A tryptophan on a helix of the target, a MarR-family DNA-binding transcriptional regulator from Actinomycetes, marked a site that mixed small nonpolar side chains with glutamates and an arginine. The binder was a 118-residue nanobody. All structures here were modeled, so every effect on binding is a prediction and none a measurement.

Target sequence: MNTLEPTAAERAEPRWLTPKERQLWLALVEFTNGLPRAIDRQLSQDSDVSGVEYSVLAAVSEASPEGVRSSDLAAQLQWERSRVSHLLRRMEARGFIGRCAASADGRGQEISLTEDGWATIRGAAPGHVEMVRETIFDPISVDQQDQLLSAIGSIREAFNERGLW

Starting nanobody: QVQLQESGGGLVQAGGSLRLSCAASAADFRRYFMGWYRQAPGKERAAAAAAYDDDYTWAADSVKGRFTISRDNAKNTVYLQMNSLKPEDTAVYYCAAAYHPLSPIKYWGQGTQVTVSS

Co-folded model of the target and the binder:
Amino acid sequence: MNTLEPTAAERAEPRWLTPKERQLWLALVEFTNGLPRAIDRQLSQDSDVSGVEYSVLAAVSEASPEGVRSSDLAAQLQWERSRVSHLLRRMEARGFIGRCAASADGRGQEISLTEDGWATIRGAAPGHVEMVRETIFDPISVDQQDQLLSAIGSIREAFNERGLW
Amino acid sequence: QVQLQESGGGLVQAGGSLRLSCAASAADFRRYFMGWYRQAPGKERAAAAAAYDDDYTWAADSVKGRFTISRDNAKNTVYLQMNSLKPEDTAVYYCAAAYHPLSPIKYWGQGTQVTVSS
Repeated sequence: MNTLEPTAAERAEPRWLTPKERQLWLALVEFTNGLPRAIDRQLSQDSDVSGVEYSVLAAVSEASPEGVRSSDLAAQLQWERSRVSHLLRRMEARGFIGRCAASADGRGQEISLTEDGWATIRGAAPGHVEMVRETIFDPISVDQQDQLLSAIGSIREAFNERGLW
Repeated sequence: QVQLQESGGGLVQAGGSLRLSCAASAADFRRYFMGWYRQAPGKERAAAAAAYDDDYTWAADSVKGRFTISRDNAKNTVYLQMNSLKPEDTAVYYCAAAYHPLSPIKYWGQGTQVTVSS
């Protein structure tokens, strides 16, 4: 049934995953797709903020008191600038963040938390931490935590070497 | 800028008590998640107790019921009351500050030695 002889490059088969590697790969895909949704669900139920809003509040608070430029925030969150800009506008309308007109050149206005923004992250953080404790850390042993940290580190390094991360 | 200075460490017999203090130089001390970490000989630094404010405190299982964290926002000070001390509590104790419980620790103190003799 095969009608064409492939070139030398086309004849090389990929190094297929073993059954265990495939199982792990599928678990990773499910986890990475599901985790943001679970976080968003917990935060929305407990604190009336979305997962992405919480991520911004946390990142901006960590840049206090200087604040953070929107372009730097986009890089930190690994999001496109237009997505970050849209979210920040909505969060400003909700009263969580403020912008300072930058110095003479005005580029990348500094973003800081308002008092309501601080109150929001402070109110949301305890329940969020408890969810992380109960769902991620309580179910696994210290040895599993060490192994997972090591494995994630090795994988991140491989992505960095490929220029993909 | 936040600077943290611990005091109150020392040598104590098993069963005894110590109170550690951490004075913080901070403009807005109330916003910080404050904690006490400890590093025993040959071990990694680990959280012992933490306070987000007076209403939200935590202590590790190994010290729960024996250690109590508290804070005095008027004095920019966090305390660790350590009761019923055991030799395995021997460690360098560090004051730590972050903006949130899941953020990296932003500021560390210099540490104070606690030694519990058997």

Numbering ran sequentially along each chain, without an antibody scheme. The nanobody's CDR1 lay near target E115 and W118, CDR2 against target R122 and P126, and CDR3 stretched from target E62 to V129.

The first design changed R to H at position 31, Y to W at position 52 and D to G at position 55. Binder R31 had formed a salt bridge with target E115 and rested on W118; binder Y52 had touched target R122, A125 and P126; binder D55 had no stable contact. Together the mutations were expected to hurt. No reliable pose emerged to single one out, and the starting nanobody remained the working design.

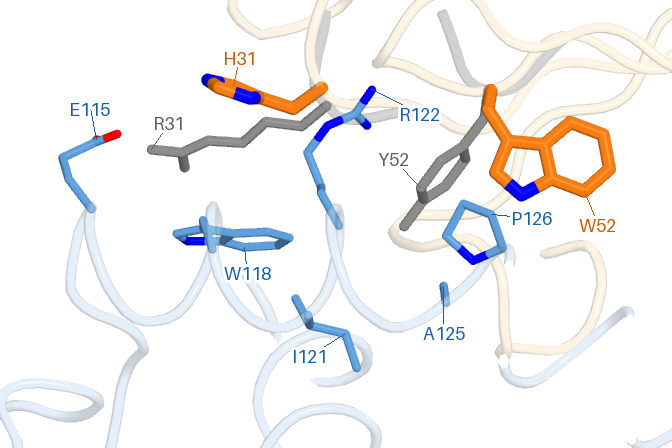
Y to W at position 52 and R to H at position 31, overlaid on the earlier pose near target E115, W118 and R122, with old side chains gray, new ones orange and target residues blue. These views use one predicted model apiece and draw its polar contacts as dashes; the text goes by what most predictions agree on, which may be fewer bonds.

Next came Y to R at position 99, where the CDR3 tyrosine had leaned on target S61, S64 and W118. This was expected to help, and it became the working design. The arginine hydrogen-bonded to the target's S61 backbone and to S64, and lay against E62 and W118. Its flexible hydrogen-bond donor probably suited this polar helix end.

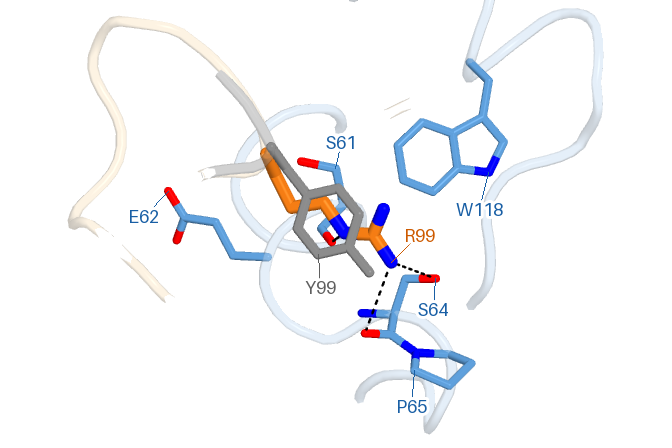
Y to R at position 99, beside target S61, E62, S64 and W118.

Y to L at position 32 was paired with Y to R at position 52. Binder Y32 had only grazed target R122, while Y52 had packed there and hydrogen-bonded to its backbone. The pair was expected to hurt badly and was dropped. The pose was uncertain, though an arginine facing target R122 could have been repelled.

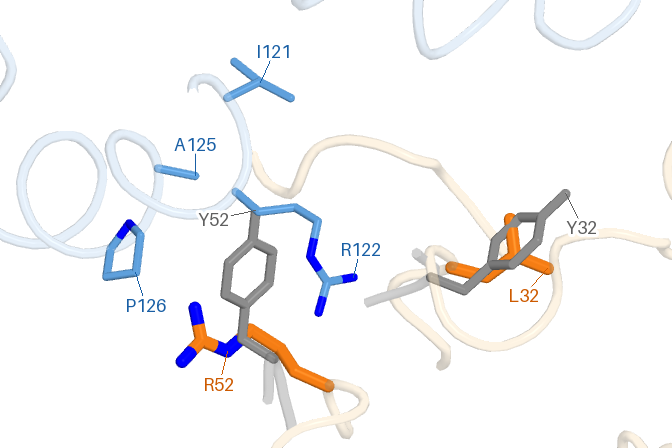
Y to R at position 52 and Y to L at position 32, near target R122 and P126.

R to W at position 99 replaced the arginine bonded to target S61 and S64. The expectation was that it would hurt greatly, so R99 stayed. The complex could not be placed confidently; the rigid indole may have been too bulky here.

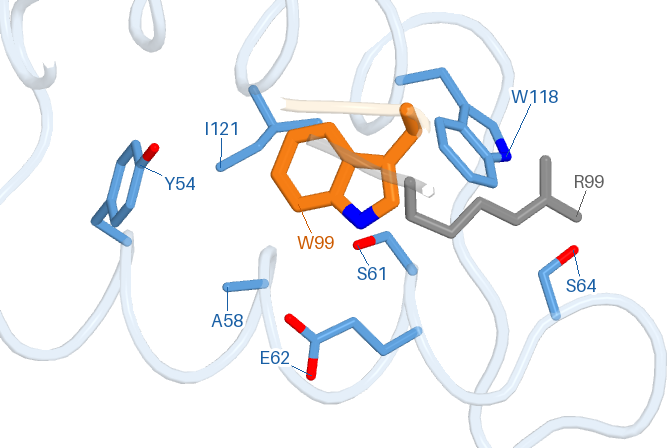
R to W at position 99, near target S61, S64 and W118.

Another design combined R to S at position 31, Y to F at position 52 and K to N at position 106. The old residues had engaged, respectively, target E115 and W118, the R122 to P126 stretch, and the backbone of E62 and S64. Expected to hurt severely, the set was discarded. No dependable pose showed whether the lost positive charges or the lost hydroxyl mattered.

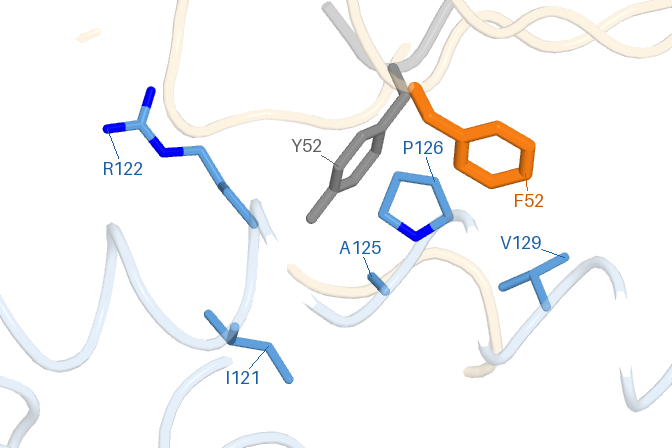
Y to F at position 52, near target R122, A125 and P126.

Y to E at position 52, H to W at position 100 and K to R at position 106 followed. Binder Y52 and K106 had held those same contacts, and H100 had sat against target A58 and I121. These too were expected to hurt heavily and were not kept. The pose was unresolved, leaving crowding at position 100 as one possibility.

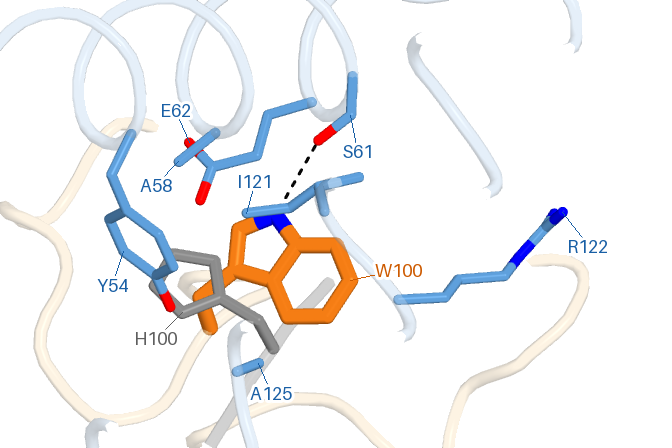
H to W at position 100, near target Y54, A58 and I121.

R to Y at position 31 exchanged the CDR1 arginine that had paired with target E115 and touched W118. It was expected to hurt, and the working design stood. The tyrosine packed against target W118 and R122 but left E115 without this partner, the likely cost.

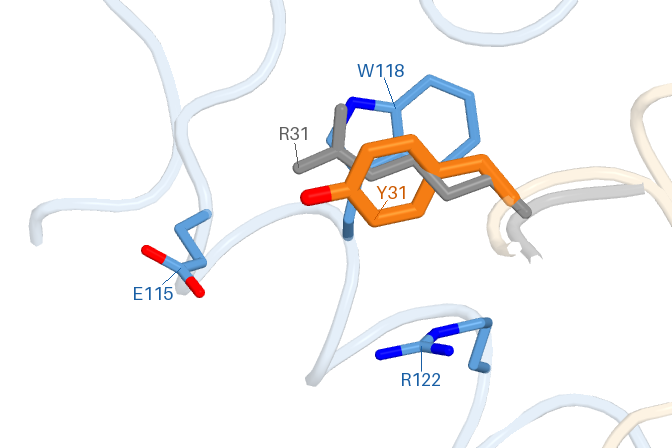
R to Y at position 31, with target E115, W118 and R122.

The same arginine, still on target E115 and W118, was the subject of R to H at position 31. Expected to help, this mutation was carried forward. The histidine hydrogen-bonded to target E115 while resting on W118, suggesting that a compact polar ring could serve both without a salt bridge.

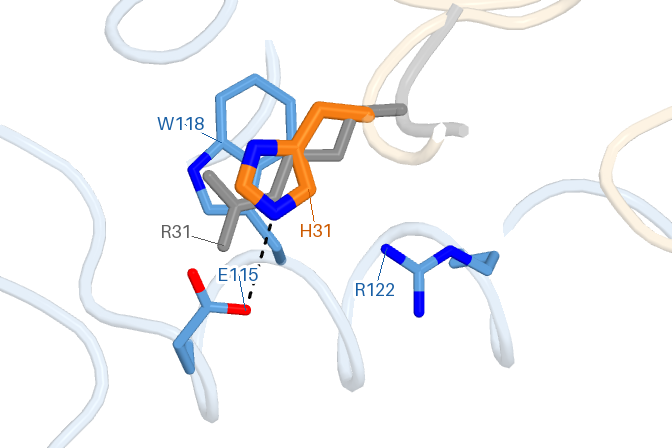
R to H at position 31, with target E115, W118 and R122.

In CDR2, Y to W at position 52 came with Y to L at position 56. Binder Y52 had by then touched target A125 and P126, and Y56 only P126. The pair was expected to help and joined the working design. W52 covered target I121, R122 and A125, and L56 reached R122 and P126, plausibly burying more nonpolar surface. With H31 and W52 both accepted, suspicion for the first design's result fell on its glycine, although positions 56 and 99 also differed.

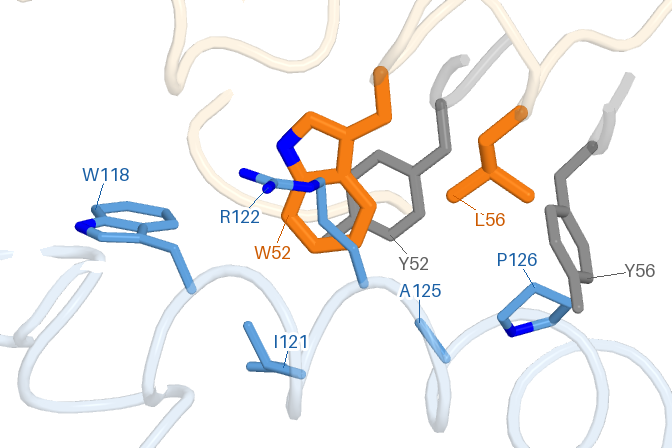
Y to W at position 52 and Y to L at position 56, against target I121, R122, A125 and P126.

D to Q at position 28, R to L at position 99 and L to N at position 102 were tested together. Binder D28 had brushed target S64 and P65, R99 had bonded to S61 and S64, and L102 had rested on V129. The combination was expected to hurt sharply and was set aside. No trustworthy pose formed, but lost hydrogen bonds at 99 and added polarity at 102 were both plausible causes.

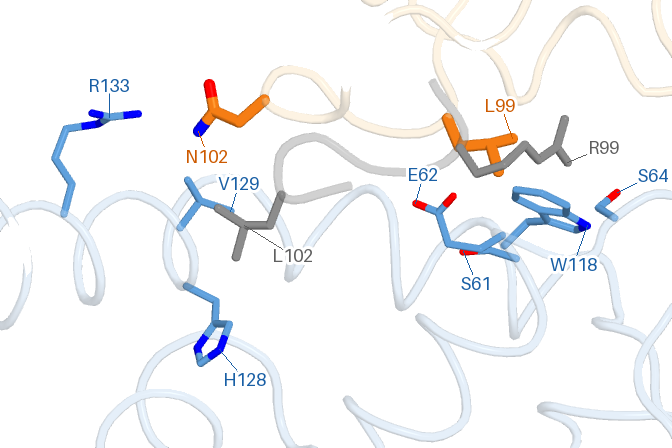
R to L at position 99 and L to N at position 102, near target S61, S64 and V129.

S to E at position 103 altered a CDR3 serine that had hydrogen-bonded to target E62. This single mutation was expected to hurt a great deal, so the serine stayed. The new carboxylate sat close to that of E62, probably replacing attraction with repulsion.

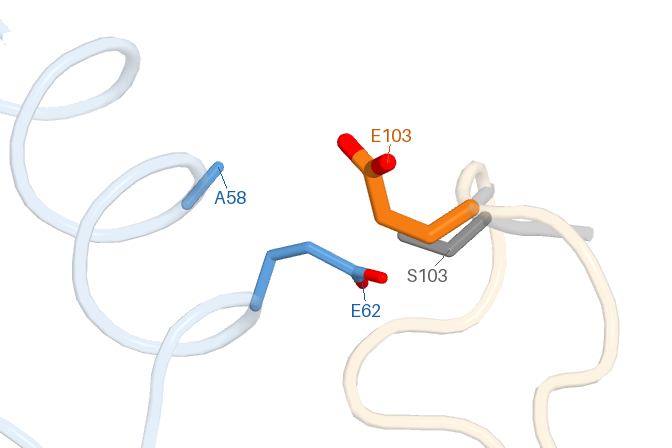
S to E at position 103, beside target A58 and E62.

Within CDR3, one design made R to Y at position 99, P to R at position 101 and L to F at position 102. Binder R99 had bonded to target S61 and S64, while P101 and L102 had both met V129. The trio was expected to hurt considerably and was rejected. The pose was doubtful; since Y99 had docked before, the other mutations were likelier causes.

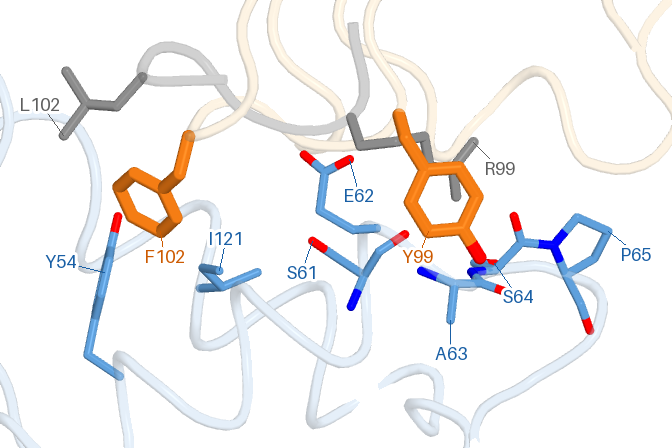
R to Y at position 99 and L to F at position 102, overlaid on the earlier pose near target Y54, E62 and S64.

L to K at position 102 changed only the leucine on target V129. It was expected to hurt badly, and L102 was retained. No convincing pose remained, presumably because a charged group suited this hydrophobic patch poorly.

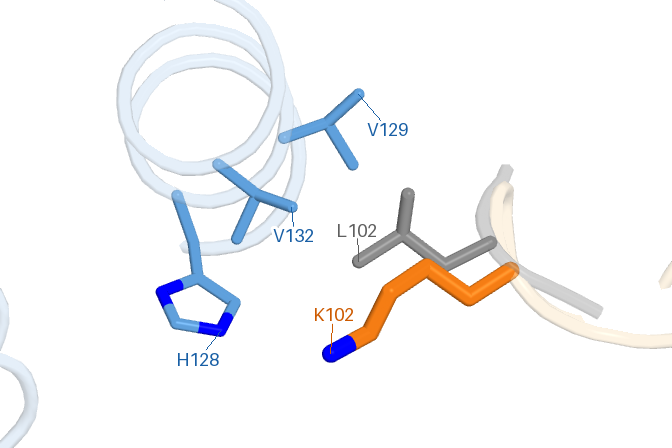
L to K at position 102, near target H128, V129 and V132.

R to K at position 99 swapped the residue touching target S61, E62, S64 and W118. Little change was expected, and the working design kept arginine. The lysine lost W118 but still lay along the others and bonded to the S64 backbone, which apparently sufficed.

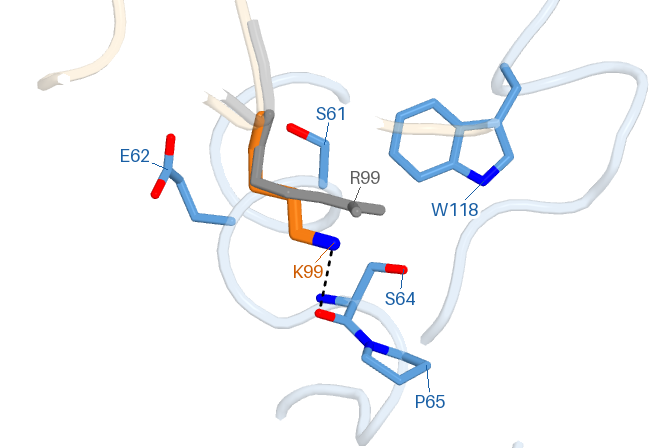
R to K at position 99, with target S61, E62, S64 and W118.

R to K at position 30, F to L at position 33 and R to Y at position 99 arrived together. Binder R30 had come to form a salt bridge with target E115, F33 had no lasting contact, and R99 had bonded to S61 and S64. The set was expected to help and was adopted. K30 kept the bridge, L33 stayed off the target, Y99 bonded to the S64 backbone, and binder S103 gained packing against target E62. These contacts did not clearly explain the gain, and no mutation could take sole credit.

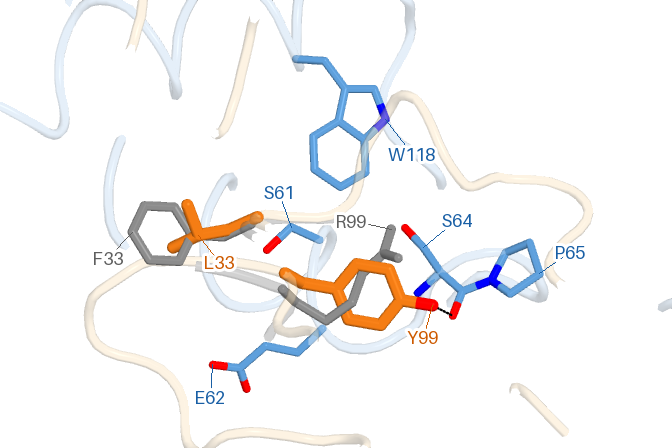
R to Y at position 99 and F to L at position 33, near target S61, E62 and S64.

Y to L at position 32 was then combined with D to T at position 53. Binder Y32 had no persistent contact, whereas D53 had formed a salt bridge with target R122. The two were expected to help, giving a new working design. T53 packed against R122 and L32 stayed clear. Binder K106 regained backbone hydrogen bonds to target E62 and S64, while Y99 lost its E62 contact and S64 bond. The loops may have settled differently; the salt bridge appeared dispensable.

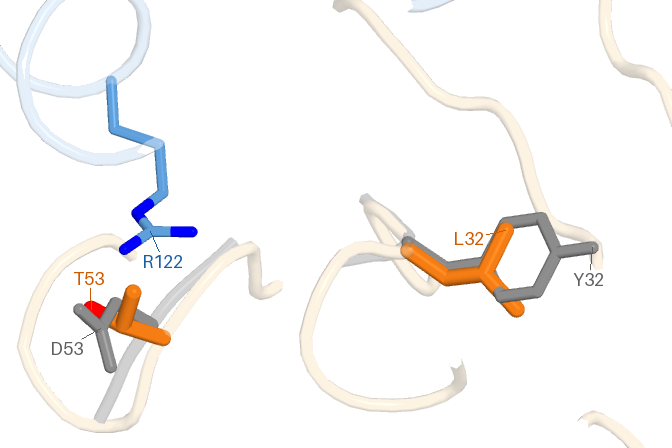
D to T at position 53 and Y to L at position 32, near target R122.

H to F at position 100 replaced a histidine that had hydrogen-bonded to target Y54 and touched A58 and I121. It was expected to hurt greatly and was not taken up. The phenyl ring additionally reached target E62 and A125 but could not make that bond. Binder Y99 shifted from target S61 toward P65, P101 left V129, and K106 lost its E62 bond, suggesting that the larger ring displaced CDR3.

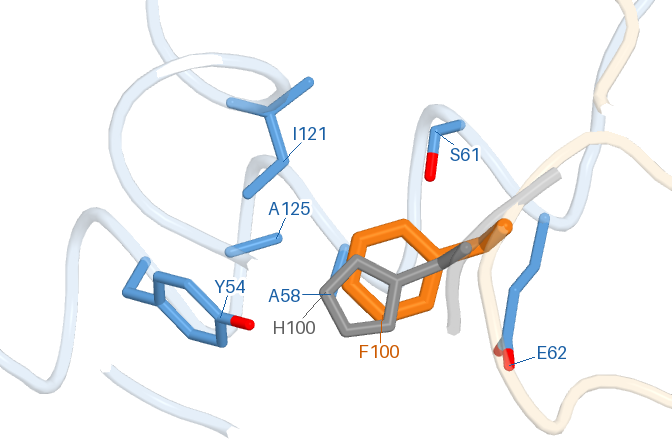
H to F at position 100, among target Y54, A58, E62, I121 and A125.

The best design overall carried K30, H31, L32, L33, W52, T53 and L56, with position 99 back at tyrosine. It was predicted to bind far better than the start, with a confidently modeled interface.

Final nanobody: QVQLQESGGGLVQAGGSLRLSCAASAADFKHLLMGWYRQAPGKERAAAAAAWTDDLTWAADSVKGRFTISRDNAKNTVYLQMNSLKPEDTAVYYCAAAYHPLSPIKYWGQGTQVTVSS

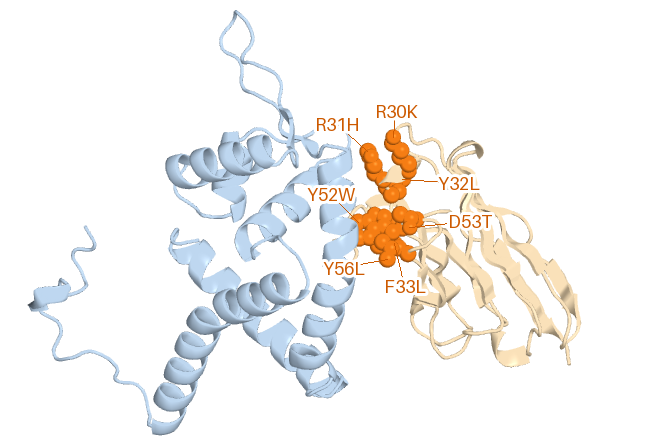
The whole final complex, target pale blue and binder pale orange, with side chains that differ from the start as orange spheres.

For this target, the predictions favored a CDR3 with histidine at 100 bonding to target Y54, proline at 101 and leucine at 102 on V129, serine at 103 bonding to E62, and lysine at 106 reaching the E62 and S64 backbone. Position 99 accepted tyrosine, arginine or lysine beside target S61 and S64. In CDR1 they favored a positive residue at 30 for target E115 and histidine at 31 for both E115 and W118. In CDR2 they favored uncharged packing around target R122 and A125, from W52, T53 and L56. They disfavored tyrosine at 31, tryptophan at 99, phenylalanine at 100, lysine at 102 and an acid at 103 facing target E62.